Researcher: The target is an N-acetyltransferase domain-containing protein, with this sequence: MIKFISADDVLPLRNTILREGRLTLDECRFKGDDGESAFHLGYYAGDELVCVASFHLQQHPEFEGAGYQLRGMATAATYQGKGIGNQLVNFAIVYMRGQKVNYVWCNARKVAAKFYASLGFEIISEEFDIPGIGPHYVMYLKIQ

The starting minibinder is: NEREELKDFILDLEDELERKAENKEALQKMDVKKWAENIERLYQYGKKFENKRIYNILEYLKKYGSEEIKKKTEEALKKLSQ

Folding the sequences together gives this model.
Amino acid sequence: MIKFISADDVLPLRNTILREGRLTLDECRFKGDDGESAFHLGYYAGDELVCVASFHLQQHPEFEGAGYQLRGMATAATYQGKGIGNQLVNFAIVYMRGQKVNYVWCNARKVAAKFYASLGFEIISEEFDIPGIGPHYVMYLKIQ
Amino acid sequence: NEREELKDFILDLEDELERKAENKEALQKMDVKKWAENIERLYQYGKKFENKRIYNILEYLKKYGSEEIKKKTEEALKKLSQ
């Protein structure tokens, strides 16, 4: 079951999956998590929150119209490889289409590029590094 | 408190660097005065607190910053290692 969740609800999985459990929950916040247009999604397996993603209204310089940045995509280890992330991102795309959003983009870790490509995202940048977390691509999906 | 101030400062710097990271030219054109001040603040916090994210930012600036930013970053890292 996919639900809209709070900015606070995403933090445990962000920590466990993206930060190896090494931060405080508060340190797992992104600037903009509490923005008025920001939204957060969670996938529940029974009562367990097993996948999260956050969406910030943030245009990319190369594109016009309303754009969201996908941030903090994290799936619990025992639930990875089961299509859960695909379901959550597809739900977000349908939601954003209804909100007349024109595109979604992300700074995709290189190792996750195939996941985003399977959803129709395209690489639009050369490879680049982000502080402390290594190589990435910007990946983009037009919402039609 | 000072730990919370450091956390917010790190978040701001990480957000700014992430926004520029795909464009090496944008990293090279970062304001030298502003980033010299940021580096000095990171140095002052790094003297007081063990925080790996301070070093992640400084190492990134050393690698991708303009020559003046690299120089100031190297000075800060050298002082922190003493």

Modeller: All structures here, and all gains, losses or ties in binding, are computed rather than measured.

Researcher: The first variant swaps D to W at position 15, L to Y at 17, E to D at 18 and R to Q at 53. On the target, D15 contacts K31 and R71, L17 touches P131, E18 meets R71, N107 and I130, and R53 sits near R19.

Modeller: Predicted affinity is far lower. No reliable pose emerges, and no single swap can be blamed.

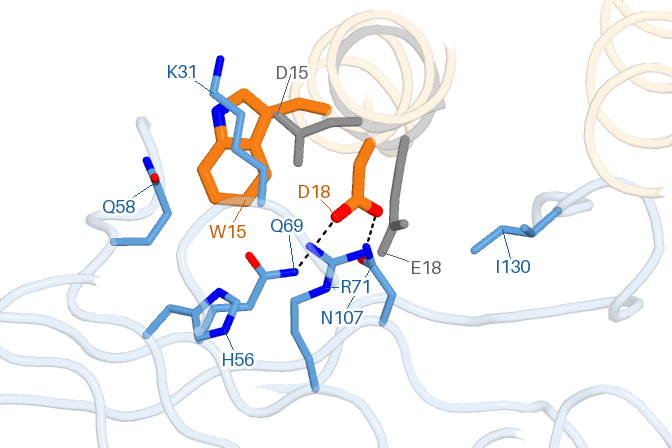
Binder swaps D to W at 15 and E to D at 18 near target K31, R71 and N107, with old side chains gray, new ones orange and target residues blue. Each close-up shows one of several predicted models, with close polar atoms joined by dashes; the text counts only contacts that most of the models share.

Researcher: What about L to F at position 11, D to K at 12, R to Q at 53 and Y to F at 60? L11 grazes target R29, D12 pairs with target K31, R53 neighbours target R19, and Y60 lies across target D129, I130 and P131, hydrogen-bonding to the D129 backbone.

Modeller: This is a much poorer predicted binder, with no dependable pose. Lysine facing lysine and the missing tyrosine hydroxyl are both plausible causes.

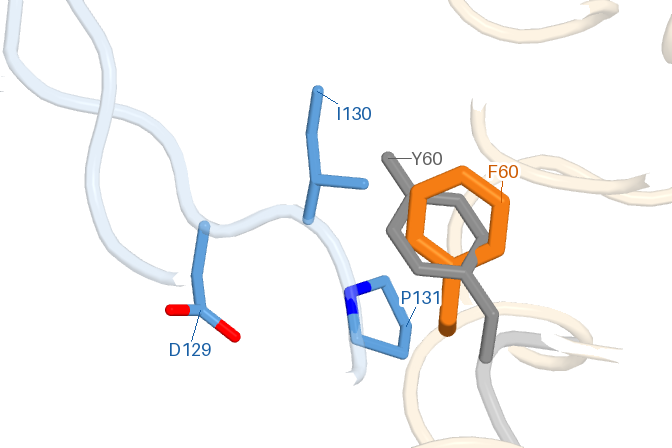
Y to F at binder position 60, beside target D129, I130 and P131.

Researcher: Take L to I at position 11 alone, where the first helix just brushes target R29.

Modeller: Predicted binding is improved, and this becomes the parent sequence. I11 packs against target K31, although binder K7 loses its salt bridge to target D26. Isoleucine's shape may fit better against the lysine's hydrocarbon stem.

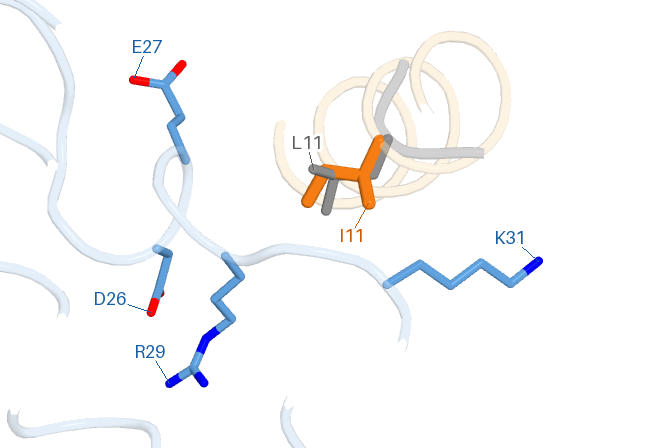
L to I at binder position 11, with target D26, E27, R29 and K31.

Researcher: And L to Q at position 17? That leucine rests on target P131.

Modeller: The swap is predicted to impair binding severely, and the model cannot place the binder with confidence. The nonpolar proline ring probably needs a hydrophobic partner, which glutamine's amide is not.

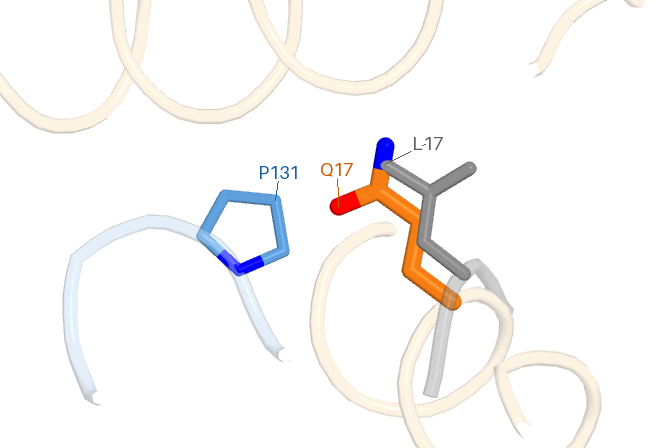
L to Q at binder position 17, beside target P131.

Researcher: In the fourth helix, R53 hydrogen-bonds to the backbone of target E27 but sits near the like-charged target R19. What does R to D at position 53 do?

Modeller: Predicted affinity is much lower, even though D53 forms a salt bridge with target R19. The backbone hydrogen bond is gone, and a short acid may be unwelcome near target E27.

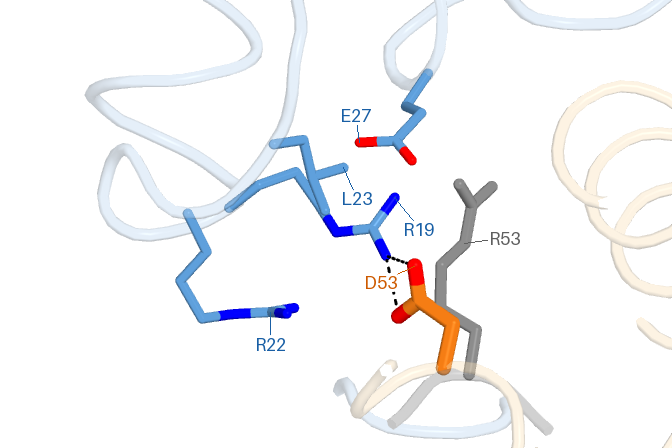
R to D at binder position 53, among target R19, R22, L23 and E27.

Researcher: Consider K to L at position 7, I to L at 11, E to P at 22 and R to N at 53. K7 and R53 contact target E27, and I11 touches target K31. Loop residue E22 hydrogen-bonds to target H60 and lies on target F128 and V138, near the target's acidic E62.

Modeller: That variant is far less likely to bind, by the model. L7 touches target D26, L11 spans target R29 to K31, P22 keeps F128 and V138, and N53 retains the backbone bond. However, binder D15 loses its salt bridge to target R71, and binder E18 its bond to target N107. Which swap is responsible is unclear.

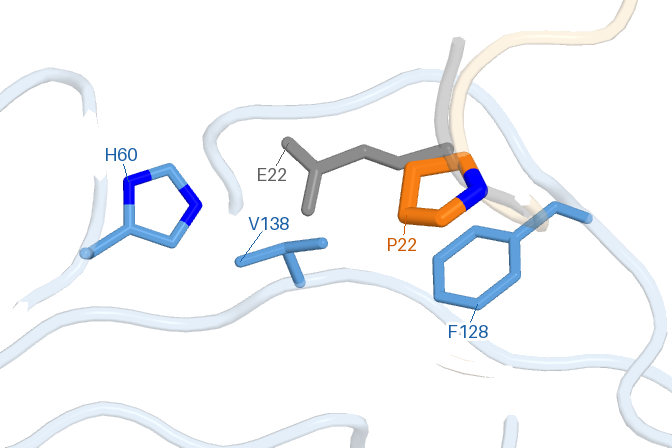
E to P at binder position 22, with target H60, F128 and V138.

Researcher: How about K to E at position 52, which has no lasting contact with the target?

Modeller: Predicted binding is essentially unchanged, so the parent sequence stays. E52 gains a salt bridge with target R22, but water may compete well for both charges.

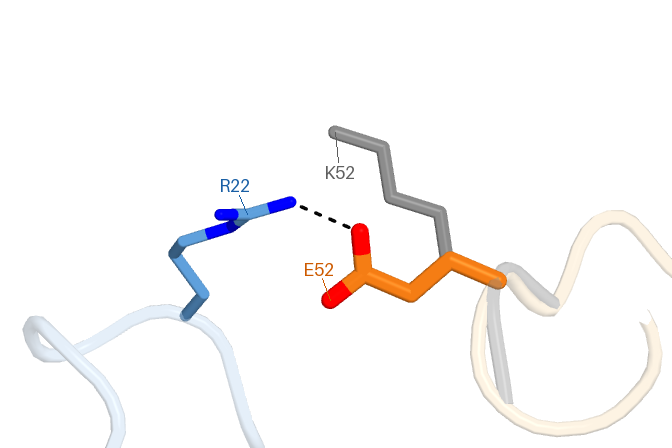
K to E at binder position 52, beside target R22.

Researcher: Now combine K to V at position 7, E to P at 22, E to K at 50 and K to E at 52. K7 touches target E27, E22 meets target H60, F128 and V138, and the others make no stable contact.

Modeller: This is a better predicted binder, and all four swaps enter the parent sequence. V7 keeps E27, P22 keeps F128 and V138, K50 stays clear, and E52 pairs with target R22. Binder I11 also reaches target F30. Removing an acid near target E62 may help, but the gain belongs to the set.

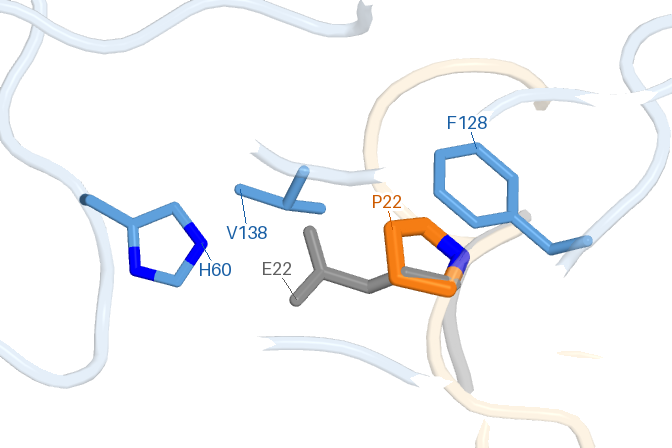
Target H60, F128 and V138 around the swap of E to P at binder position 22.

Researcher: A21, in the first helix, sits against target F128. What happens with A to E at position 21?

Modeller: Predicted binding is sharply reduced, with no trustworthy pose. A longer, charged side chain probably fits badly where a methyl group meets the aromatic ring.

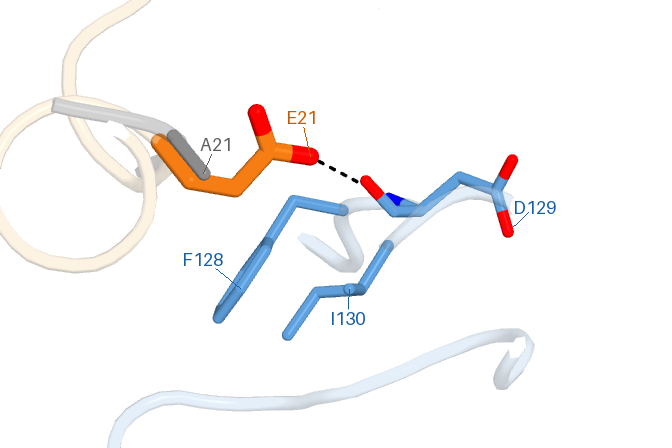
A to E at binder position 21, near target F128, D129 and I130.

Researcher: And Y to F at position 45, in the third helix, with no persistent target contact?

Modeller: Predicted affinity is about the same, and the swap is not kept. F45 also stays off the target, so the hydroxyl seems dispensable.

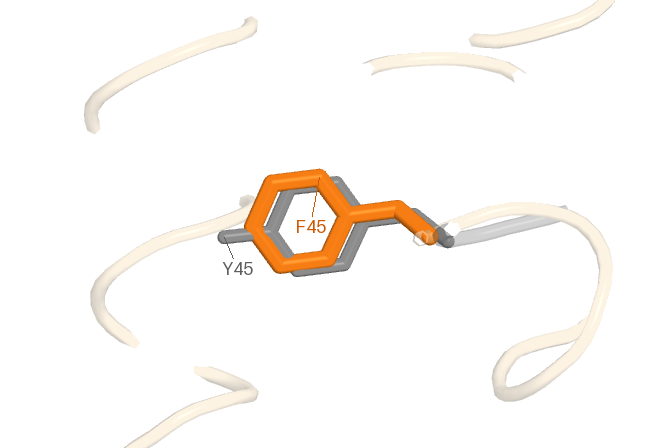
Y to F at binder position 45, with no target residue close enough to draw.

Researcher: E18 forms a salt bridge with target R71 and packs against target I130. What about E to S at position 18?

Modeller: Predicted binding holds roughly level, and the parent sequence keeps E18. Serine still touches I130, while the bridge disappears and binder R19 ends up near target R71. That ion pair apparently contributes little overall.

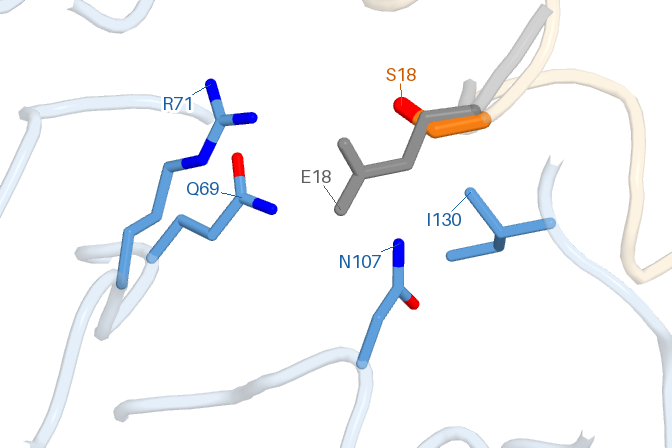
E to S at binder position 18, with target Q69, R71, N107 and I130.

Researcher: Next is E to L at position 14, where the glutamate only skims target R19.

Modeller: The swap is predicted to improve binding and joins the parent sequence. L14 packs on target P131, as binder L17 does, which likely extends the hydrophobic cover over that ring. Binder N51 also gains a hydrogen bond to target E27, while I11 leaves target F30.

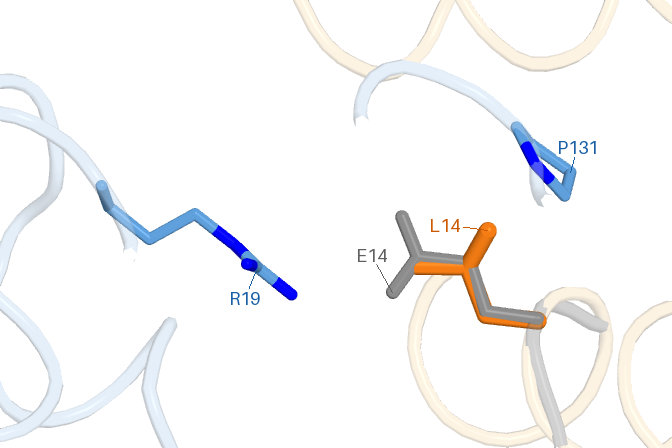
E to L at binder position 14, with target R19 and P131.

Researcher: Take R to S at position 19, A to Y at 21, P to M at 22 and E to D at 52. R19 hydrogen-bonds to target Q58, A21 touches target F128, P22 covers target F128 and V138, and E52 pairs with target R22.

Modeller: Predicted affinity is far lower. S19, Y21 and D52 hold no steady contacts, and M22 only grazes the target. Binder L17 leaves target P131, and binder K63 loses its bridge to target D129. Crowding at 21 could contribute, though it is not isolated here.

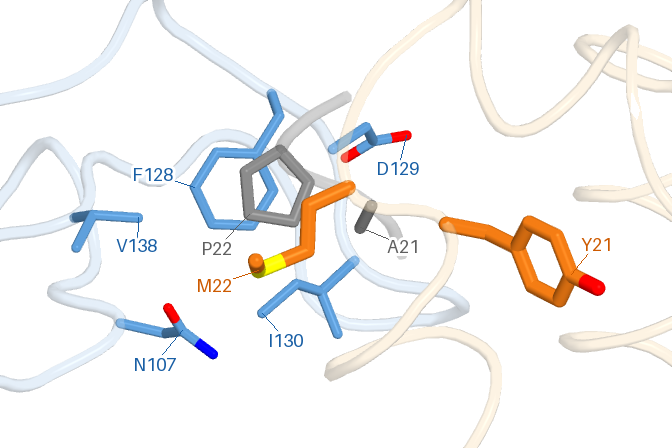
Binder swaps P to M at 22 and A to Y at 21, near target N107, F128 and V138.

Researcher: What about R to E at position 19 alone, the binder residue bonded to target Q58?

Modeller: Predicted binding is practically unchanged, and the parent sequence stands. E19 has no lasting target contact, so that hydrogen bond seems to matter little.

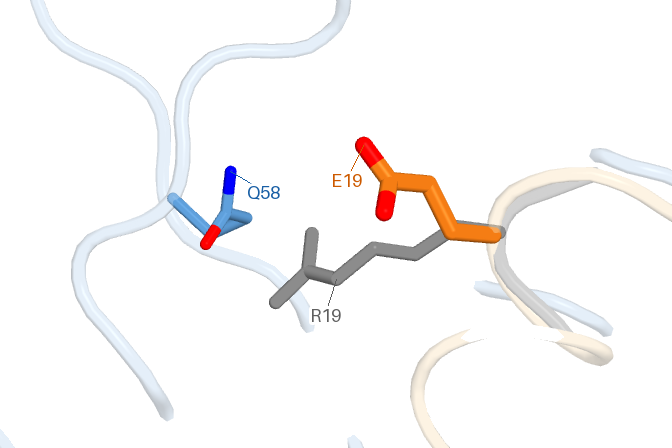
R to E at binder position 19, beside target Q58.

Researcher: And Y to M at position 60? The tyrosine covers target D129 to P131 and bonds to the D129 backbone.

Modeller: The variant is much less likely to bind, by the model, and has no convincing pose. Methionine offers neither a flat ring nor a hydroxyl, and this stretch may need both.

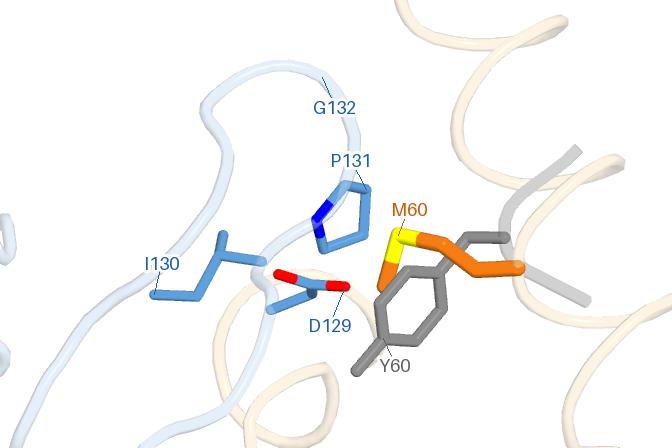
Y to M at binder position 60, overlaid on the parent's pose, with target D129 to G132.

Researcher: How does A to W at position 21 fare, where alanine meets target F128?

Modeller: Predicted binding is greatly reduced. W21 touches target F128 and I130, and binder E18 bonds to target Q69, but E18 leaves I130 and both binder L14 and L17 lose target P131. The bulky ring probably props the helix away.

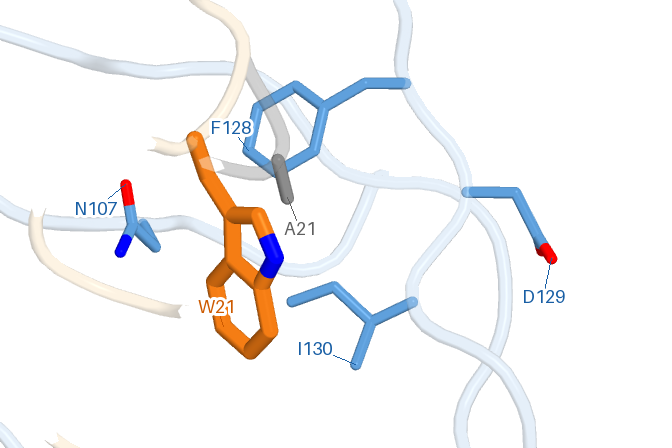
A to W at binder position 21, with target N107, F128, D129 and I130.

Researcher: Consider L to I at position 17, E to D at 18, A to F at 21 and Y to F at 64. On the target, L17 touches P131, E18 meets R71 and I130, A21 touches F128, and Y64 hydrogen-bonds to D129.

Modeller: Predicted affinity is much lower, and no pose is credible. Bulk at 21 fits the earlier pattern, but the other swaps may share the blame.

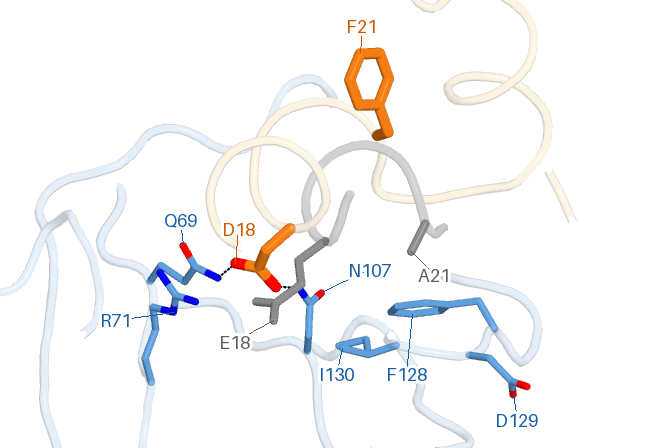
Binder swaps E to D at 18 and A to F at 21, near target R71, F128 and I130.

Researcher: Which design is best overall?

Modeller: The parent sequence carrying V7, I11, L14, P22, K50 and E52, a far better predicted binder than the start, with a confidently modelled interface: NEREELVDFIIDLLDELERKAPNKEALQKMDVKKWAENIERLYQYGKKFKNERIYNILEYLKKYGSEEIKKKTEEALKKLSQ

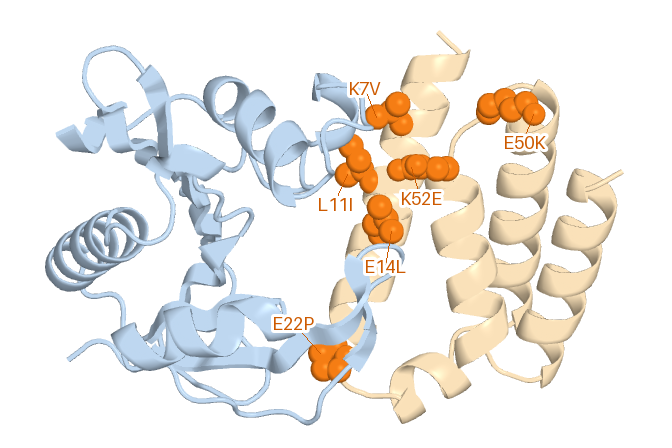
The final complex, with the target pale blue, the binder pale orange and side chains that differ from the start as orange spheres.

Researcher: What does this target want from a binder?

Modeller: The predictions favor close packing along target F128 to G132. That means leucines at binder positions 14 and 17 against P131, a small alanine at 21 against F128, and tyrosine at 60 bonded to the D129 backbone. They also favor isoleucine at 11 against target K31, and arginine at 53, which lies on target L23 and E27. V7 and P22 are supported only as part of a set, and the contacts of D12, D15, K63 and Y64 are never tested singly.

The polar contacts at binder positions 18, 19 and 52 matter little to predicted binding. The changes to avoid are a polar residue at 17, bulk or charge at 21, aspartate at 53 and methionine at 60, and an added salt bridge does not by itself make a better predicted binder.